# Side-chain replacements in a minibinder against ribosomal RNA small subunit methyltransferase A

The target was ribosomal RNA small subunit methyltransferase A from Tissierellia.

Target sequence: MKGRIYNIKNTRKIMEMHDITMKKSLGQNFLIDGNILRKIVDSADLKENDVVLEVGPGIGSLSEEILLRGNKLTSIEIDDRFIDILHENFEGMDNFKLVHGDALDDEIWKSANENPTPNVFIGNLPYVITTPILEKIFKNENKFDKIVVMVQKEVAERMTAKPGSKTYGSLSVFVSFFSNAKILFDVSEGSFIPRPKVKSSVVLLETIEREGRPDKFMDFVHTAFGMRRKTLLNSLSMGLDMEKSEVQEKIEKAGIDTNVRAENLNLNEFLNLYSIFNEK

Starting binder sequence: MTKKEEFKELYEIVKKQFKELKKEPDLENAFYIIVYKMMRYAQKFNLTDKEIDIFENSVMKKLPEFFKNGDIFPDDLDDFLDMLKEFLEYLK

Computed backbone of the complex, before any changes:
């Protein structure tokens, strides 16, 4: 094959050779823009000894960009159709490890995080697994120093949303609790084949270490967001099975207006409120 | 088994999972895992190009609408099931 995987002629040739049609891609979009691929990988600021974990390499256009920089790459791919393609495309490259399986499976995830141990995550994530994969990343035994994901623009906006915006919700609090996250740039629909229905965005996340009981804190946050169009008071009273007067007193102790909604609280306000609810 | 029969089986599995999911405090994460597995399973069906386009438009355009309003709620699960049932009825 002459040239790069992201070249549309090469992308089509690979798909034809392996009997993959656009109609059988079902939610899979292949990035065919070399400038975008380079920008994604540049955003990770890879150092010589960095080891990259990738989920969902597809035919390997992003994988190739990482491997040609000389970094070790482990990729997790669930789709049987792409396994032989990836082996063929990267035959003879000793810095590539392929794990065939579901990234959400604990044993597959563990296997991908050993020998070598990754410290950087780069991935073009399918929209529907963004949150589950972020949970795997943030709960991973070994910290990821840098996390660079390409996701649907709407998902990226929700991940980085601030209190008071329409898209601010529990995902926004979750991402801000575990990381410093920002949208780096948007990617047009024209950079993919087949053309996706919406734009994508590239998000950089830098991990924040958290102590204590992060799962219990996030359960509290989910409870606070648990009722559509209800005040914080109502959502917590119902979700925690507590009298409104008791919940109101704790909200007031936190210095928070009892008429606010969960979407009006920033991370620090949630942390303070949580500590007050756990005073015994 | 026809593709309609296969999709009906998938629909009933998702419907059952959504019923149990309405009891969970972290509804959104579990919802996305279920949708992801549903879409992976549906890739094995012999759908025509037109059927794939309709299914993708229904699922992939519907999900961003949920995010525009913040979190996922129990009534959003019912809306998603209605969309799946419409696609099931479209299949021959």
């Amino acid at each position: 094959m002459k040239g790069r995987i992201y070249n549309i002629k090469n992308t089509r040739k690979i798909m034809e050779m392996h009997d993959i049609t656009m109609k059988k891609s079902l939610g899979q979009n292949f990035l065919i823009d070399g400038n975008i691929l380079r920008k994604i990988v540049d955003s990770a600021d890879l150092k010589e000894n960095d080891v990259v974990l990738e989920v969902g390499p597809g035919i390997g256009s992003l994988s190739e960009e990482i491997l040609l920089r000389g970094n070790k790459l482990t990729s997790i791919e669930i789709d049987d159709r792409f396994i032989d393609i990836l082996h063929e495309n990267f035959e003879g490259m000793d810095n590539f490890k392929l794990v065939h399986g579901d990234a959400l499976d604990d044993e597959i995830w563990k296997s991908a995080n050993e020998n070598p141990t990754p410290n950087v995550f780069i991935g073009n994530l399918p929209y529907v697994i963004t949150t589950p994969i972020l949970e795997k990343i943030f709960k991973n035994e070994n910290k990821f120093d840098k996390i660079v994901v390409m996701v649907q623009k709407e998902v990226a906006e929700r991940m980085t949303a601030k209190p008071g915006s329409k898209t601010y919700g529990s995902l926004s609090v979750f991402v801000s609790f575990f990381s410093n996250a920002k949208i780096l740039f948007d990617v047009s629909e024209g950079s993919f084949i087949p053309r996706p229905k919406v734009k994508s965005s590239v998000v950089l996340l830098e991990t924040i270490e958290r102590e204590g009981r992060p799962d219990k804190f996030m359960d509290f946050v989910h409870t606070a967001f648990g009722m559509r169009r209800k005040t914080l008071l109502n959502s917590l009273s119902m979700g925690l099975d507590m009298e409104k007067s008791e919940v109101q007193e704790k909200i007031e102790k936190a210095g928070i207006d009892t008429n606010v909604r969960a979407e009006n609280l920033n991370l620090n306000e949630f942390l303070n409120l949580y500590s007050i609810f756990n005073e015994k | 088994m026809t593709k309609k029969e296969e999709f009906k089986e998938l629909y009933e599995i998702v419907k059952k999972q959504f019923k149990e999911l309405k009891k969970e405090p972290d509804l959104e994460n579990a919802f996305y895992i279920i949708v992801y597995k549903m879409m992976r399973y549906a890739q094995k069906f012999n759908l025509t190009d037109k059927e794939i386009d309709i299914f993708e438009n229904s699922v992939m355009k519907k999900l961003p609408e949920f995010f525009k309003n913040g979190d996922i709620f129990p009534d959003d699960l019912d809306d998603f099931l209605d969309m799946l049932k419409e696609f099931l009825e479209y299949l021959k």

All structures and effects on binding described here were computed, and none has been tested experimentally.

1. The first variant carried Tyr32→Phe in the binder's second helix and was predicted to bind more strongly than the starting design. The tyrosine had rested against target Val128, whereas the phenylalanine also reached Tyr127 and Pro132. Removing the hydroxyl probably let the ring settle into this largely nonpolar patch. Elsewhere, binder Glu28 gained a hydrogen bond to target Thr131 and binder Gly70 a backbone hydrogen bond to target Lys166, although binder Asp71 lost its salt bridge to target Arg158. This variant became the current lead.

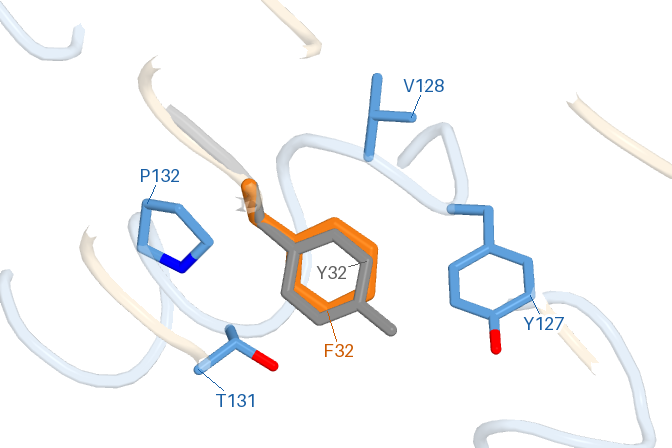
Tyr32→Phe beside target Tyr127, Val128, Thr131 and Pro132, with the old side chain in gray, the new one in orange and target residues in blue. These views use one predicted model apiece and draw its polar contacts as dashes; the text goes by what most predictions agree on, which may be fewer bonds.

2. Predicted binding after Asn69→Tyr, in a binder loop, was worse than that of the current lead. The asparagine had only grazed target Lys166, Tyr168 and Arg228, and the tyrosine made similarly faint contact with Lys166, Arg228 and Arg229. The neighboring Gly70 lost its backbone bond to target Lys166, so the bulky ring may have disturbed the loop without offering anything in return.

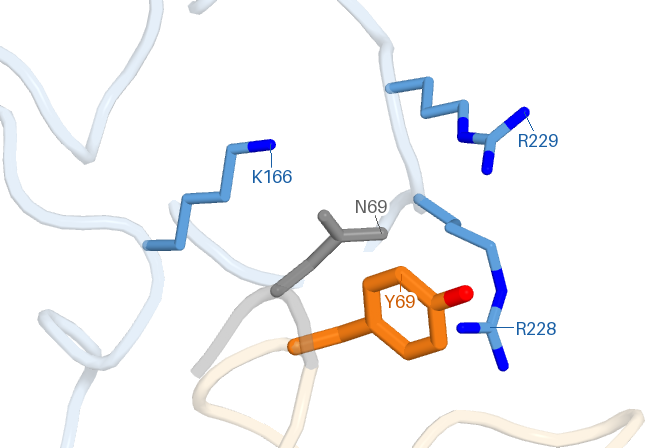
Asn69→Tyr with target Lys166, Arg228 and Arg229.

3. The modeled affinity conferred by Phe67→Leu, in the binder's third helix, trailed that of the current lead. Either side chain lay against target Arg158, but with leucine, binder Glu28 lost its bond to target Thr131 and binder Phe32 no longer met target Tyr127. An aromatic face may suit the arginine better, and may also support the surrounding contacts.

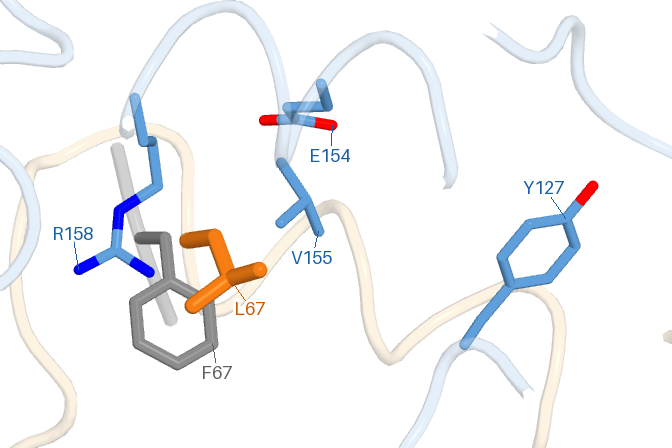
Phe67→Leu with target Tyr127, Glu154, Val155 and Arg158.

4. The loop replacement Asp71→Asn was predicted to be detrimental relative to the current lead. The amide preserved the aspartate's hydrogen bonds to target Ser170 and its contact with Phe225, but fitted less closely against Gly169 and Ser170. The bonds from binder Glu28 to target Thr131 and from binder Gly70 to target Lys166 also disappeared. These small shifts may have outweighed a new salt bridge between binder Asp53 and target Lys23.

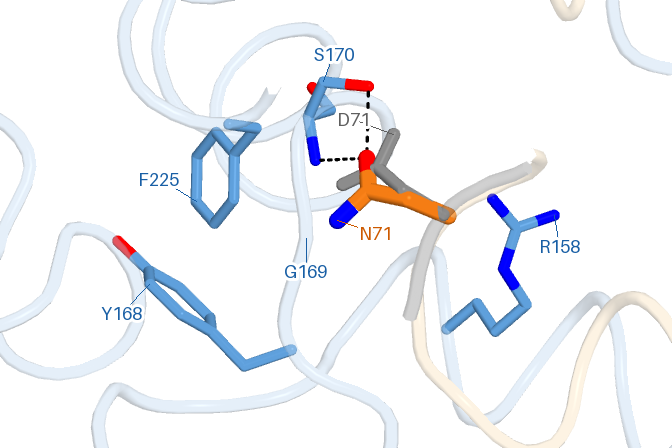
Asp71→Asn with target Arg158, Tyr168, Gly169, Ser170 and Phe225.

5. The variant bearing Arg40→Ile, in the second helix, was expected to bind more weakly than the current lead. Isoleucine took over the arginine's contact with target Ile78, and binder Lys37 gained a salt bridge to target Asp102. The contacts therefore did not account for the decline.

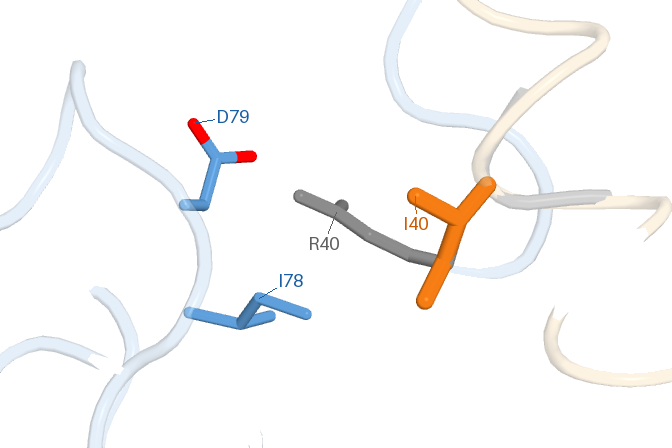
Arg40→Ile with target Ile78 and Asp79.

6. Computed binding after Asp26→Ser, in the loop preceding the second helix, was far worse than that of the current lead. Like aspartate, serine lay against target His222 and hydrogen-bonded to it, and the replacement even removed a negative charge from the vicinity of target Glu135. Contacts elsewhere were both gained and lost. One possible reading is that a carboxylate partners His222 much better than a neutral group does, particularly if the histidine is protonated.

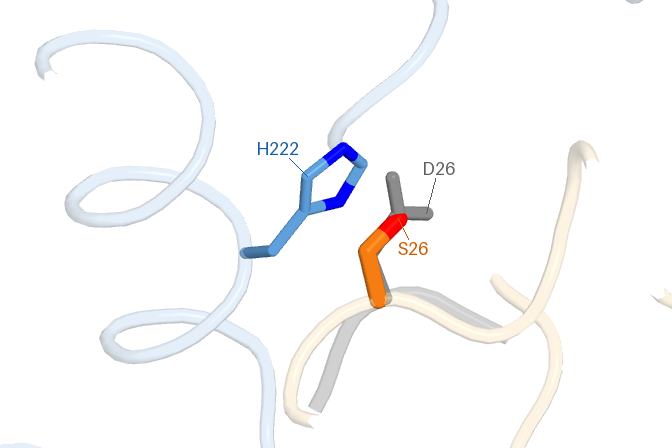
Asp26→Ser with target His222.

7. The predicted affinity conferred by Asp71→Pro fell far below that of the current lead. Proline still touched target Phe225, but gave up the contact with Gly169 and the hydrogen bonds to the backbone and side chain of Ser170. Its ring cannot form such bonds and restricts the loop's conformation, which plausibly made it more damaging than asparagine. Binder Glu28, Asn29 and Gly70 lost contacts as well.

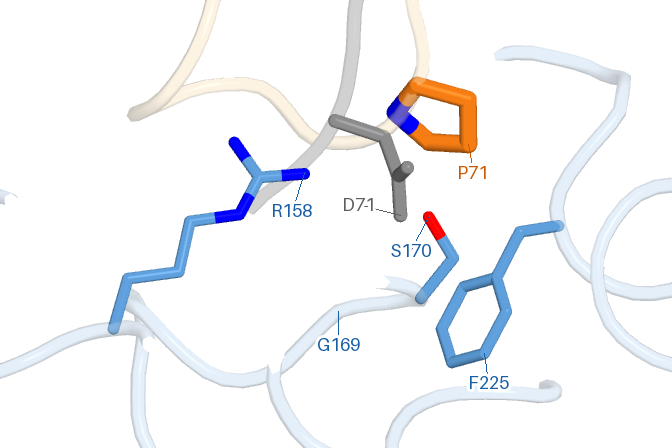
Asp71→Pro with target Arg158, Gly169, Ser170 and Phe225.

8. Gln43→Glu, in the second helix, was predicted to benefit binding relative to the current lead. The glutamine had leaned on target Leu26, whereas the glutamate had no persistent partner, and binder Met60, Gly70 and Asp71 each lost a contact. The contacts did not explain the gain, although longer-range attraction to nearby target lysines is conceivable. The replacement was carried forward alongside Phe32.

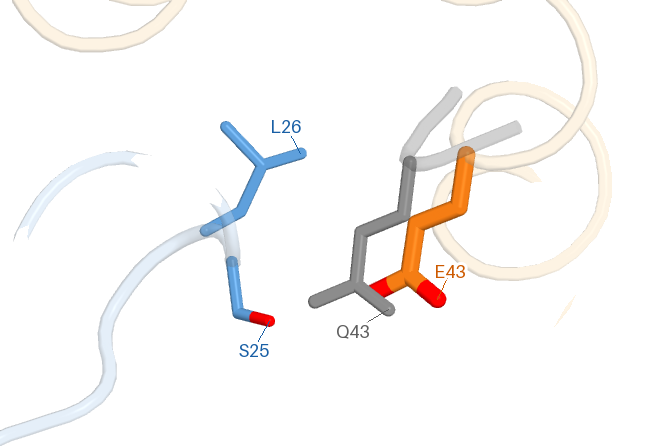
Gln43→Glu with target Ser25 and Leu26.

9. With Tyr36→His, also in the second helix, the binder was predicted to bind more strongly than the current lead. Histidine retained the tyrosine's hydrogen bond to target Asp102 and its contacts with Asp102, Leu104 and Ile129. It relinquished target Val128, which binder Val35 now met, and binder Asp71 regained target Phe225. The smaller polar ring may fit more comfortably where an acidic residue borders a hydrophobic surface. His36 was added to the current lead.

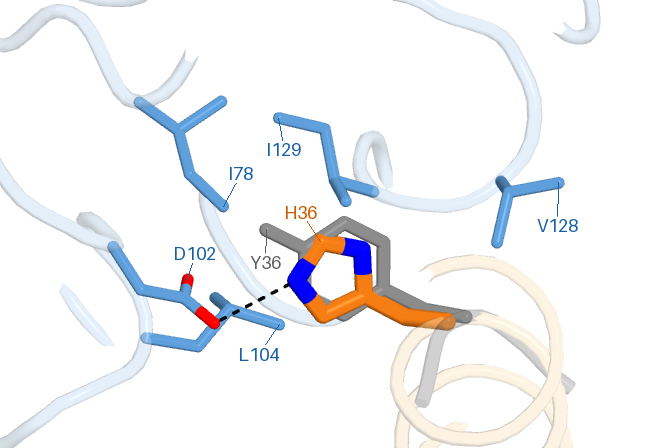
Tyr36→His with target Ile78, Asp102, Leu104, Val128 and Ile129.

10. Modeled binding after the loop replacement Phe73→Tyr was on par with that of the current lead. Both rings lay along target Gly226, Met227 and Arg228. The added hydroxyl formed no new bond, suggesting that the shared ring supplied the interaction, and phenylalanine was retained.

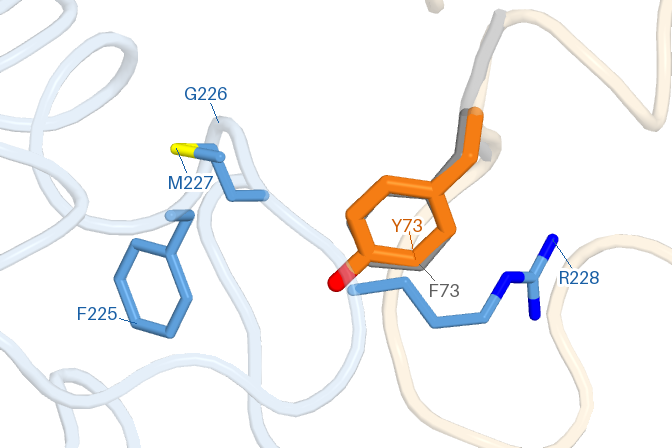
Phe73→Tyr with target Phe225, Gly226, Met227 and Arg228.

11. Asp71→Asn, now introduced alongside Glu43 and His36, gave a predicted affinity about equal to that of the current lead. Asparagine again kept the hydrogen bonds to target Ser170 and the contact with Phe225. This time it also held Gly169, and no contacts were lost elsewhere. Hydrogen bonding thus seemed more important here than charge, with the cost of the amide depending on the rest of the binder. Aspartate remained in place.

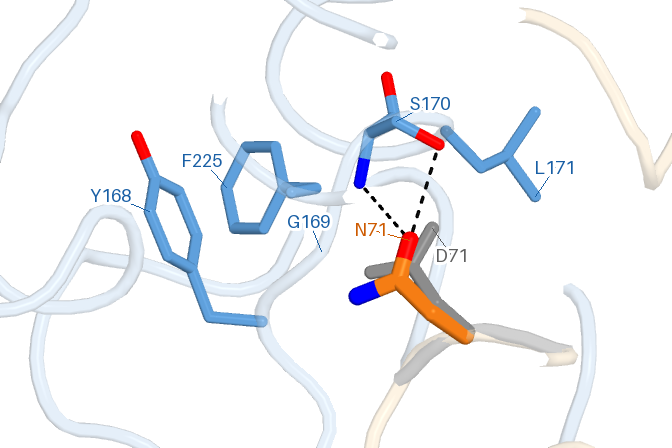
Asp71→Asn with target Tyr168, Gly169, Ser170, Leu171 and Phe225.

12. Met60→Gln, in the third helix, was likely neutral for predicted binding relative to the current lead. Methionine had only brushed target Val128, and glutamine came just as lightly against Lys197, while binder Pro64 lost contact with target Tyr127. The position appeared peripheral enough to accept a polar side chain, but the replacement was not adopted.

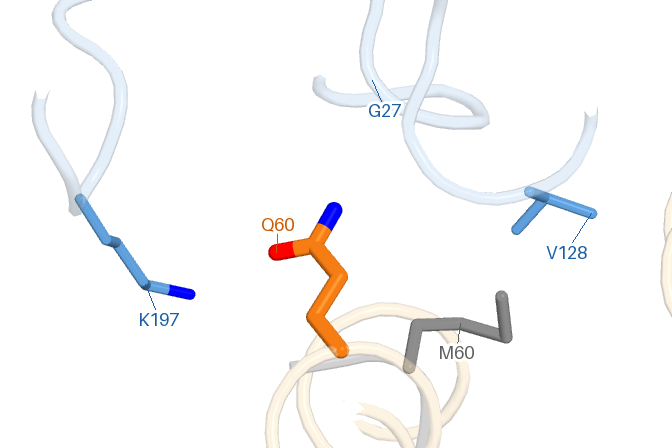
Met60→Gln with target Gly27, Val128 and Lys197.

13. The variant containing Asp26→Gln was expected to bind far more weakly than the current lead. Glutamine maintained the contact and hydrogen bond with target His222 and added a bond to Asp219, so the contacts alone did not explain the loss. Since a short and a long neutral side chain had both fared poorly, the aspartate's charge, or its particular geometry in the loop, probably mattered.

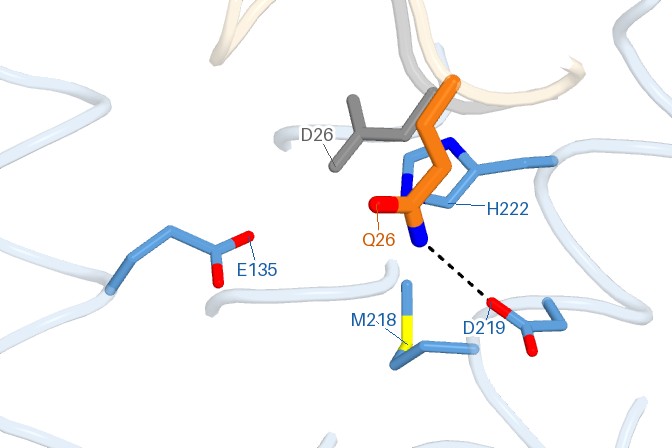
Asp26→Gln with target Glu135, Met218, Asp219 and His222.

14. Computed binding after Asn69→Asp was comparable to that of the current lead. In place of the asparagine's faint contacts with target Lys166 and Tyr168, the aspartate formed salt bridges with Arg228 and Arg229. Such pairs often yield little at the edge of an interface, where water competes for the charges. The loop seemed to tolerate this similarly sized residue better than tyrosine, and asparagine was kept.

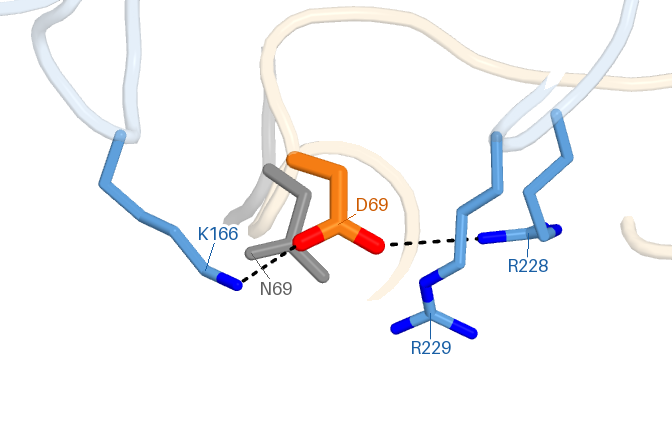
Asn69→Asp with target Lys166, Arg228 and Arg229.

15. The affinity predicted for Pro74→Ile, in the binder's fourth helix, roughly matched that of the current lead. Proline had made only marginal contact with target Gly226, and isoleucine made no lasting contact at all. The position apparently contributed little to the interface, and the current lead was left unchanged.

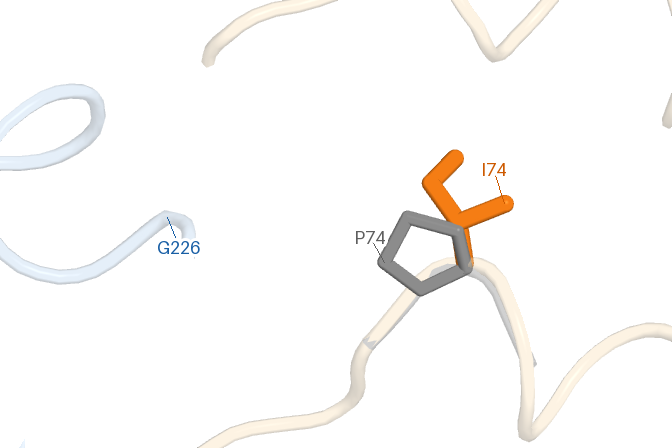
Pro74→Ile with target Gly226.

The best design overall was variant 9, carrying Tyr32→Phe/Tyr36→His/Gln43→Glu. It was predicted to bind far better than the starting design, and its interface was modeled with confidence.

Final binder sequence: MTKKEEFKELYEIVKKQFKELKKEPDLENAFFIIVHKMMRYAEKFNLTDKEIDIFENSVMKKLPEFFKNGDIFPDDLDDFLDMLKEFLEYLK

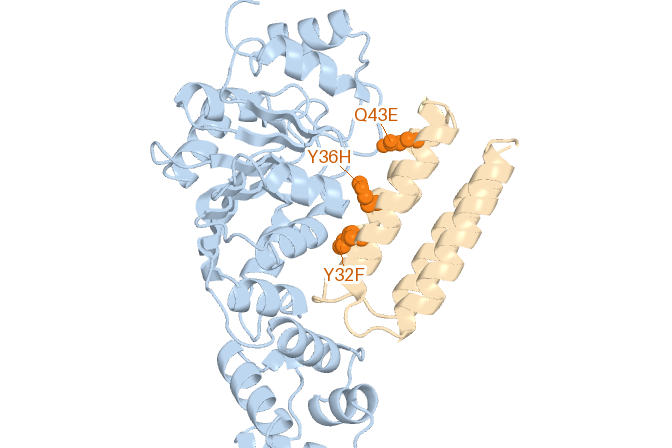
The final complex, with the target in pale blue, the binder in pale orange and the side chains that differ from the start as orange spheres.

For this target, the predictions favored a binder whose second helix presents a nonpolar ring at position 32 to target Tyr127, Val128 and Pro132, and a compact hydrogen-bonding ring at position 36 to target Asp102, Leu104 and Ile129. Glutamate at 43 and arginine at 40 were also preferred, for reasons the contacts left unclear. Beyond that helix, the models favored aspartate at 26 beside target His222, phenylalanine at 67 against target Arg158, and a small hydrogen-bonding residue at 71, most dependably aspartate, facing target Ser170. Either phenylalanine or tyrosine served at 73, along target Gly226 to Arg228. The salt bridges from binder Glu28 to target Arg158, and from binder Asp75 and Asp76 to target Arg228, were present in the final model but were never probed directly.

The predictions argued most strongly against serine or glutamine at binder position 26 and proline at 71, and also against isoleucine at 40, leucine at 67 and tyrosine at 69. Glutamine at 60, aspartate at 69 and isoleucine at 74 were tolerated but offered no predicted advantage.